Substitutions in a nanobody against a bacterial CENP-V/GFA domain-containing protein

Target, a bacterial CENP-V/GFA domain-containing protein: MRIFSGKCLCGQVQVSLRGEPLRVGICHCMDCRKESGSAFTFYGIWRADQFERTGDTSEFQGRCFCPGCGSRVFSVDAREAEVKLGILSDAPTSLKPSYELWIKRREPWLRPVEGAEQYQQDRERAADEGPVDTRY

Starting nanobody, numbered sequentially along the chain: EVQLVESGGGLVQPGGSLTLSCAASGSISRFYKMAWYRQAPGKKRELVAEIFRSGVTNYMDSVKGRFTISRDNAKNSVYLQMNSLRAEDTAVYYCAARESVLPDGRIDHWGQGTLVTVSS

Predicted structure:
Amino acid sequence: MRIFSGKCLCGQVQVSLRGEPLRVGICHCMDCRKESGSAFTFYGIWRADQFERTGDTSEFQGRCFCPGCGSRVFSVDAREAEVKLGILSDAPTSLKPSYELWIKRREPWLRPVEGAEQYQQDRERAADEGPVDTRY
Amino acid sequence: EVQLVESGGGLVQPGGSLTLSCAASGSISRFYKMAWYRQAPGKKRELVAEIFRSGVTNYMDSVKGRFTISRDNAKNSVYLQMNSLRAEDTAVYYCAARESVLPDGRIDHWGQGTLVTVSS
Repeated sequence: MRIFSGKCLCGQVQVSLRGEPLRVGICHCMDCRKESGSAFTFYGIWRADQFERTGDTSEFQGRCFCPGCGSRVFSVDAREAEVKLGILSDAPTSLKPSYELWIKRREPWLRPVEGAEQYQQDRERAADEGPVDTRY
Repeated sequence: EVQLVESGGGLVQPGGSLTLSCAASGSISRFYKMAWYRQAPGKKRELVAEIFRSGVTNYMDSVKGRFTISRDNAKNSVYLQMNSLRAEDTAVYYCAARESVLPDGRIDHWGQGTLVTVSS
């Protein structure tokens, strides 16, 4: 079983991730740009039961960061944990994005990640999940 | 378990207007975003408009300038004002809500849909 470890810039927030992520992505949306101070975010998503953390975090609308050093670290809900892969201890991480979101905002000097699915905005995961009207 | 119920669909002539409403059974202020999707017969469901908790909105290209999404947290409701309707806007319209701030979060709640038919 693979284990990923990470910590914020000052080290007081730490994470441990057991097993492979459910998915790895890049998002170019305005929220992701503003929260990272970068042109995009690089993240992995694990099940919540794969994710452990220590240290004190503060949050803004669910976006957790280290109050001591400001590192944006993760966001967690009841089912999933999204981890900013820049905090992983190993670089390179050997994790490759399989998709990119909000490519309409991608800086023109960035090339698409080879082999990654390209989405103009959010993924259309809803096509298989919501109600289906068969009357037509 | 929050339930979403759409209303306001119907038959309208090209160039006409409709307002769709989506009433939630609970507070909508906690959702990261709410959205309207539509699905025409034989087509994939597509995002029409979305509104984030911050108030930022986004629209598919073909409806920009014609459709306006809005929300009223006090009434736990989201609206889609549709103007200058075209035959291509004919579809079942679904209200949707996402609780999670995660960048690839799933839609957690769906309405049952309301039919909009644009026909001359």

All structures and outcomes here are computed predictions rather than laboratory measurements.

1. One would expect the P103A, D104S variant to bind the target more weakly than the starting design. In the binder's CDR3, P103 rests against target Y43 and E82, while D104 forms salt bridges with target R23, R123 and R125. A103 still touches Y43 and S104 hydrogen-bonds to R23, but the salt bridges disappear and the binder shifts position. The lost charge is a plausible cause, although the two substitutions are not tested separately. Neither is kept.

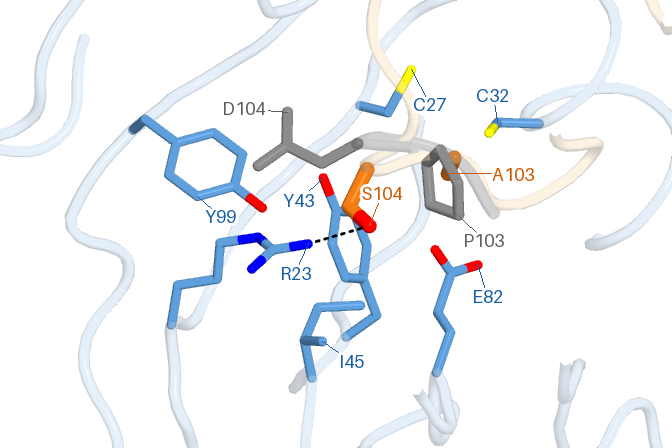
Binder substitutions P103A and D104S near target R23, Y43, E82 and Y99, with old side chains in gray, new ones in orange and target residues in blue. Here and below, any dashes link polar atoms that lie close in one sampled model; the description keeps to bonds found in a majority of the models.

2. Under N58D and L102I, the predicted affinity rises. In CDR2, D58 keeps the asparagine's contacts with target W102 and Q121 and adds salt bridges to target K104 and R105. In CDR3, I102 retains the leucine's contacts with target S75, E80 and E82 and also reaches I45, V76 and D77. Either charge pairing or broader packing could explain the gain. This variant becomes the parent sequence, on which further substitutions are made.

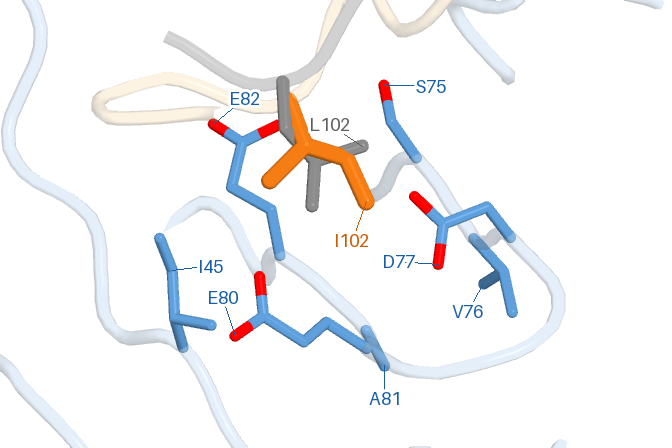
Binder substitution L102I beside target I45, S75, V76, D77, E80 and E82.

3. As for D104K, the variant is predicted to bind more loosely than the parent sequence. The CDR3 aspartate pairs with target R23 and R123, whereas lysine pairs with target D77 and E80, and the binder moves. The arginines probably repel the positive side chain, and its new salt bridges apparently do not compensate. D104 stays.

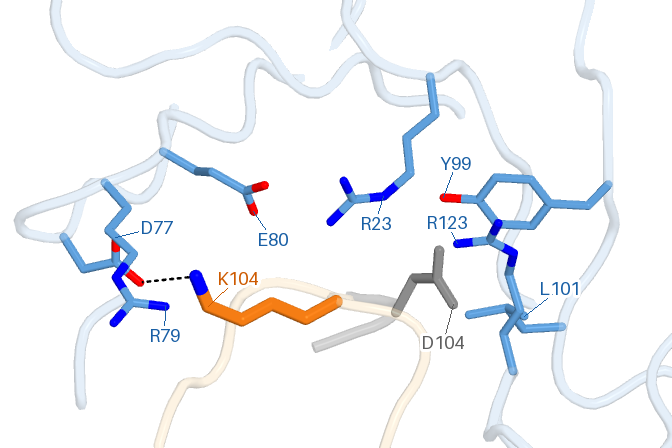
Binder substitution D104K with target R23, D77, E80 and R123.

4. With F52R, the modelled binder holds the target more firmly. The CDR2 phenylalanine lies against target W102, while arginine instead meets target D31 and forms a salt bridge with it. Pairing with this acidic helix residue seems to be worth more than the aromatic contact it replaces. F52R joins the parent sequence.

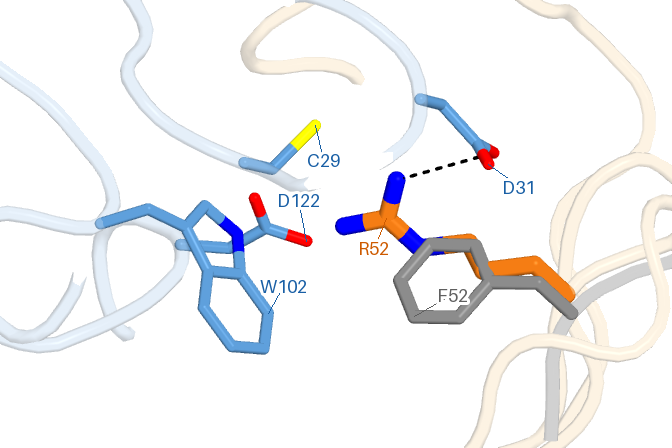
Binder substitution F52R near target D31 and W102.

5. The complex of the target with the R52W, V101S variant is predicted to be far less tight than that with the parent sequence. W52 touches target C29, D31 and W102 but cannot form the salt bridge. In CDR3, V101 packs against target G62 and R63, and serine trades this for a hydrogen bond to the backbone of target Q61. Either loss may contribute, and both substitutions are discarded.

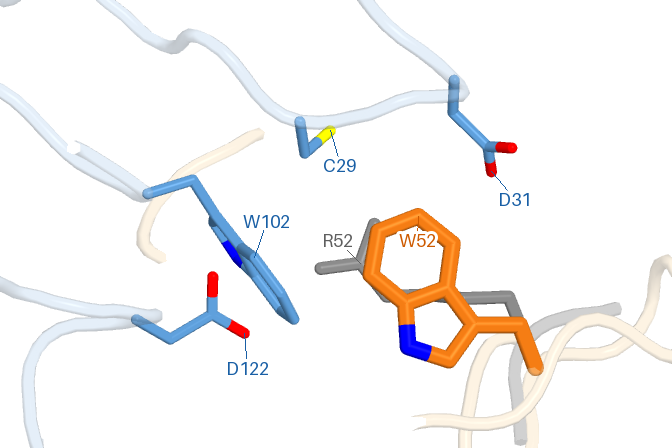
Binder substitution R52W near target C29, D31 and W102.

6. For D104G with R106P, both in CDR3, predicted binding goes down. Glycine gives up the salt bridges to target R23, R123 and R125 and only grazes the surface. Proline, which touches target R79, removes a positive charge from beside target R125 but also the salt bridge that R106 makes with target E129. The lost ion pairs probably outweigh the relief from repulsion, and both new residues could alter the loop's flexibility. The parent sequence is unchanged.

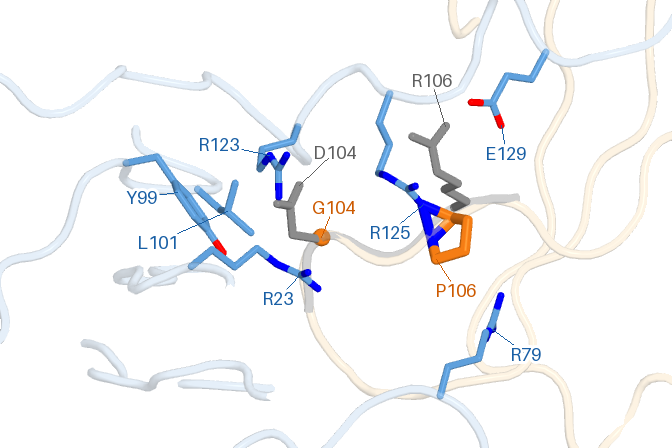
Binder substitutions D104G and R106P with target R23, R79, R123, R125 and E129.

7. One would expect the R53S, D104I variant to bind far more weakly than the parent sequence. In CDR2, R53 lies along target Q61 and hydrogen-bonds to its backbone, whereas serine finds no lasting partner. I104 leaves the target's arginine cluster for C27, C32, Y43 and E82, and the binder is displaced. Nonpolar contact seems a poor replacement for the aspartate's salt bridges, though R53S may share responsibility. Neither is retained.

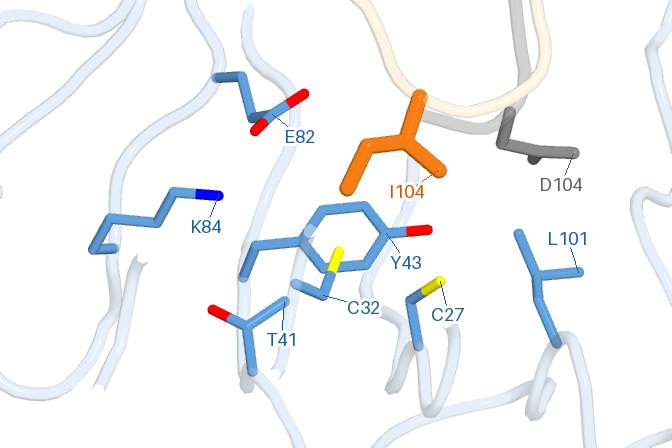
Binder substitution D104I near target C27, C32, Y43 and E82.

8. Under R52F and D58N, which restore two starting residues in CDR2, the computed affinity falls. F52 loses the salt bridge to target D31 and only brushes W102 and D122. N58 keeps the hydrogen bond to target Q121 but loses the packing on W102 and the salt bridges to K104 and R105. The result agrees with step 4 without revealing the separate contribution of position 58. R52 and D58 remain.

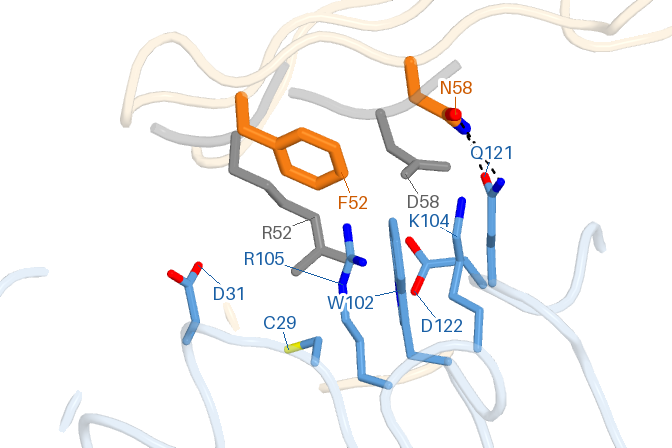
Binder substitutions R52F and D58N with target D31, W102, K104, R105 and Q121.

9. As for R53T, the variant is predicted to bind much like the parent sequence. Threonine gives up the arginine's packing against target Q61 but still hydrogen-bonds to that residue, and it removes a positive charge near target R63. These effects may cancel, or each may be small. The parent sequence keeps R53.

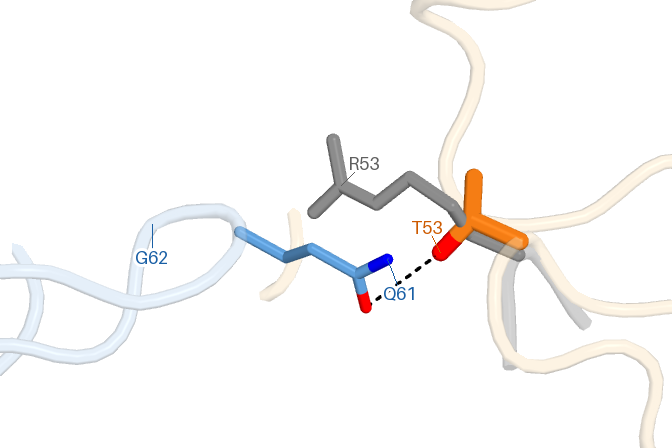
Binder substitution R53T beside target Q61 and G62.

10. With I102Y, the modelled binder holds the target about as firmly as before. Tyrosine covers much the same target patch as isoleucine, including I45, S75, D77 and E82, and adds hydrogen bonds to D77 and E80. Meanwhile binder S100 loses its own hydrogen bond to D77, which may offset the additions. The site appears to have room for an aromatic ring, but I102 stays.

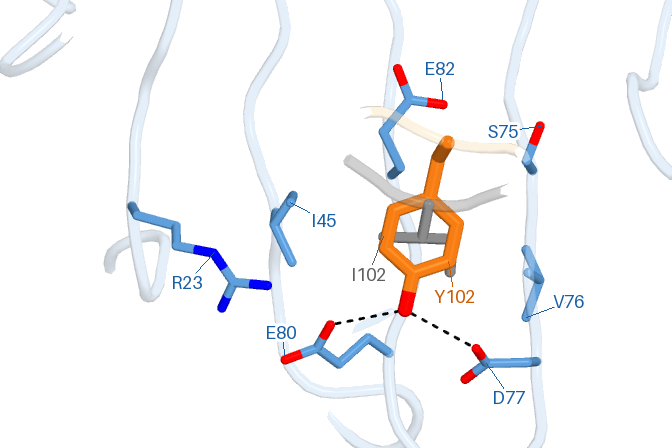
Binder substitution I102Y with target I45, S75, D77, E80 and E82.

11. The complex with the D58Y variant is predicted to be about as tight as that with the parent sequence. Tyrosine forfeits the salt bridges to target K104 and R105, but it lies against W102, K104 and Q121 and hydrogen-bonds to the latter two. Packing and neutral hydrogen bonds can apparently stand in for charge pairing here. D58 is retained.

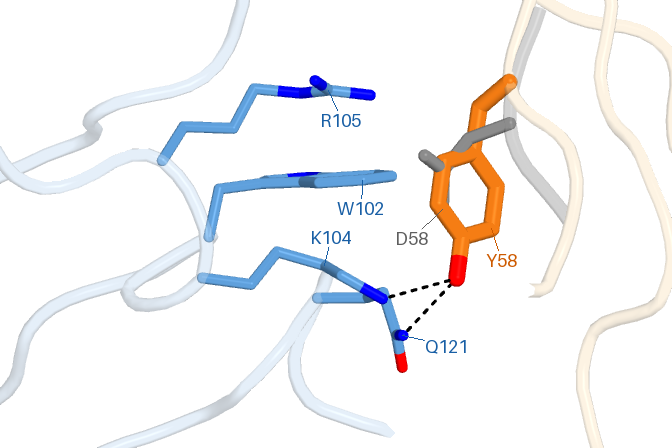
Binder substitution D58Y among target W102, K104, R105 and Q121.

12. For I102L, predicted binding stays about level. Leucine loses target I45 and picks up A81, keeping the rest of the isoleucine's patch. Since this reverses one substitution from step 2 at no evident cost, N58D is the likelier source of that gain, although the comparison now includes R52. The parent sequence keeps I102.

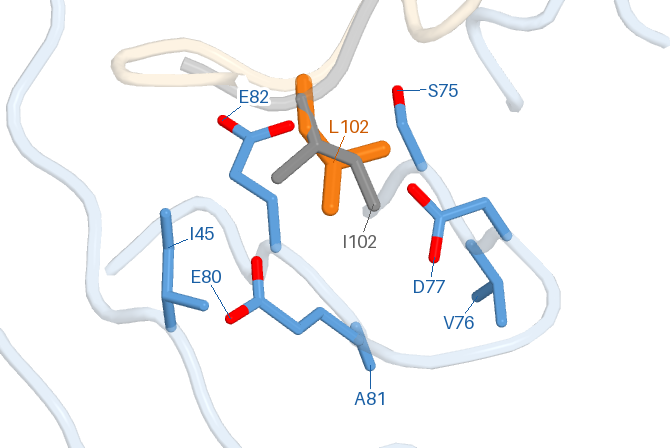
Binder substitution I102L near target I45, S75, V76, A81 and E82.

13. One would expect the Y32R variant to bind more weakly than the parent sequence. In CDR1, Y32 hydrogen-bonds to target D31. Arginine might in principle pair with that aspartate, but it settles near target R63, so the likely penalty is a lost hydrogen bond plus repulsion. Comparison with step 4 suggests that the value of an added charge depends on exactly where it lands. Y32 stays.

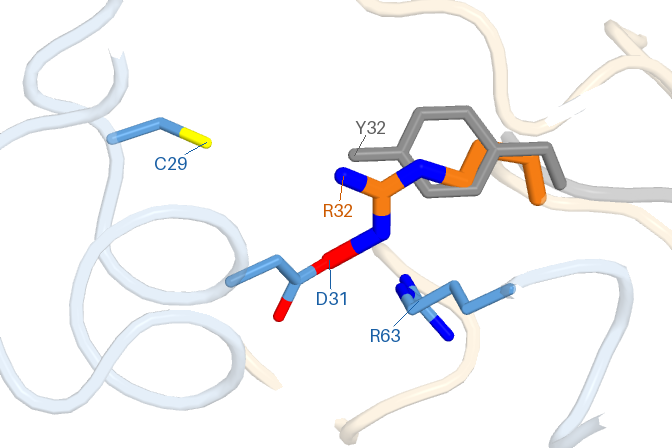
Binder substitution Y32R with target C29, D31 and R63.

14. Under V56I, the predicted affinity moves upward. The CDR2 valine touches target M30, and isoleucine, longer by one carbon, also reaches K34 on the same helix. It probably buries more nonpolar surface, to which the hydrocarbon stem of a lysine can contribute. V56I enters the parent sequence.

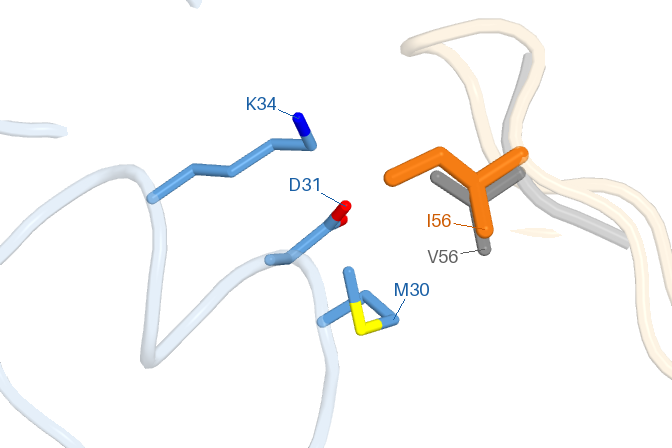
Binder substitution V56I beside target M30, D31 and K34.

15. As for D104G with R106P, now made alongside I56, the variant is predicted to bind far more loosely than the parent sequence. The salt bridges from D104 to the target arginines and its hydrogen bond to target Y99 give way to a backbone hydrogen bond with R123. P106 scarcely reaches target R125, against which R106 packs. As in step 6, lost charge pairing is a likely cause, but the contacts do not clearly explain the larger penalty. The pair is discarded.

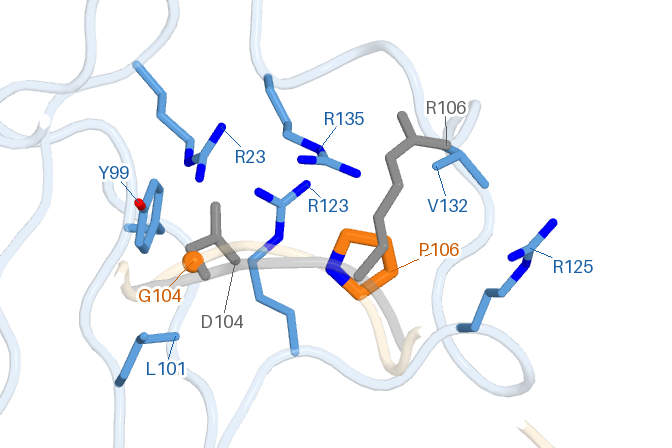
Binder substitutions D104G and R106P near target R23, Y99, R123 and R125.

16. With K33A and V101S, the modelled binder holds the target far less firmly. In CDR1, K33 forms a salt bridge with target D122, while alanine makes no persistent contact. S101 only skims the surface, losing the valine's packing against target G62 and R63. V101S also features in the large predicted loss of step 5, but it is never tested alone, so its share is uncertain. Neither substitution is kept.

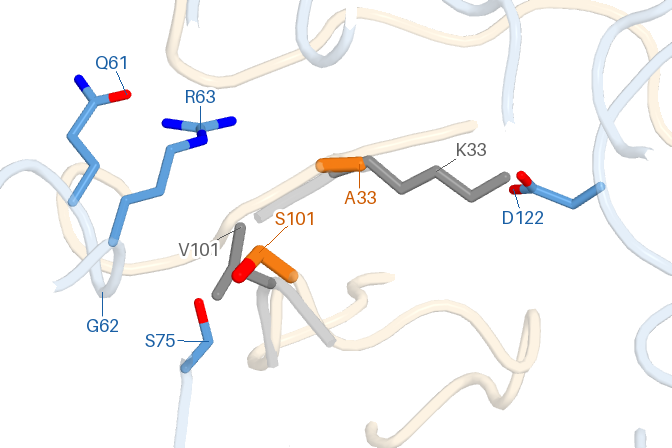
Binder substitutions K33A and V101S with target Q61, G62, R63 and D122.

The best design is the parent sequence established in step 14. It carries F52R, V56I, N58D and L102I and is predicted to bind far more tightly than the starting nanobody, with a confidently modelled interface.

Final sequence: EVQLVESGGGLVQPGGSLTLSCAASGSISRFYKMAWYRQAPGKKRELVAEIRRSGITDYMDSVKGRFTISRDNAKNSVYLQMNSLRAEDTAVYYCAARESVIPDGRIDHWGQGTLVTVSS

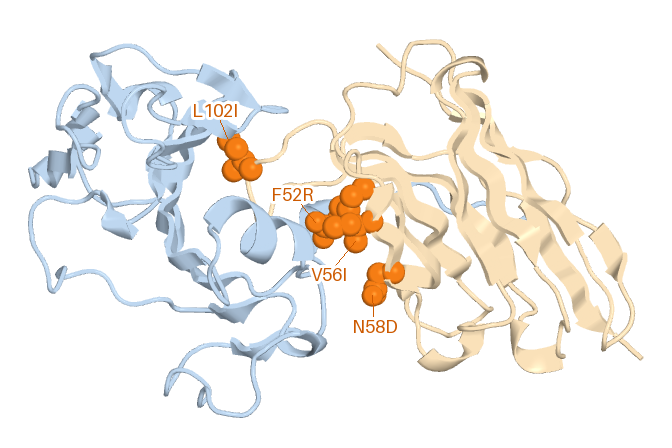
The whole final complex, with the target in pale blue, the binder in pale orange and side chains that differ from the start as orange spheres.

Against this target, the predictions favor a binder whose CDR2 and CDR3 match local charges and pack closely beside them. In CDR2, they favor arginine at 52 to pair with target D31 and isoleucine at 56 to cover target M30 and K34. Position 58 suits either aspartate or tyrosine opposite target W102, K104 and Q121. In CDR3, they favor aspartate at 104, facing target R23, R123 and R125: every variant that replaces it has weaker predicted binding, although only lysine is tried alone. Position 102 accepts leucine, isoleucine or tyrosine, and position 53 accepts threonine as readily as arginine.

The predictions also favor keeping binder Y32 for its hydrogen bond to target D31 and, on the less direct evidence of paired substitutions, binder K33 for its salt bridge and V101 for its nonpolar packing. They disfavor positive charges at binder positions 32 and 104, near target arginines, and combinations that exchange salt bridges and snug packing for glycine, alanine or serine.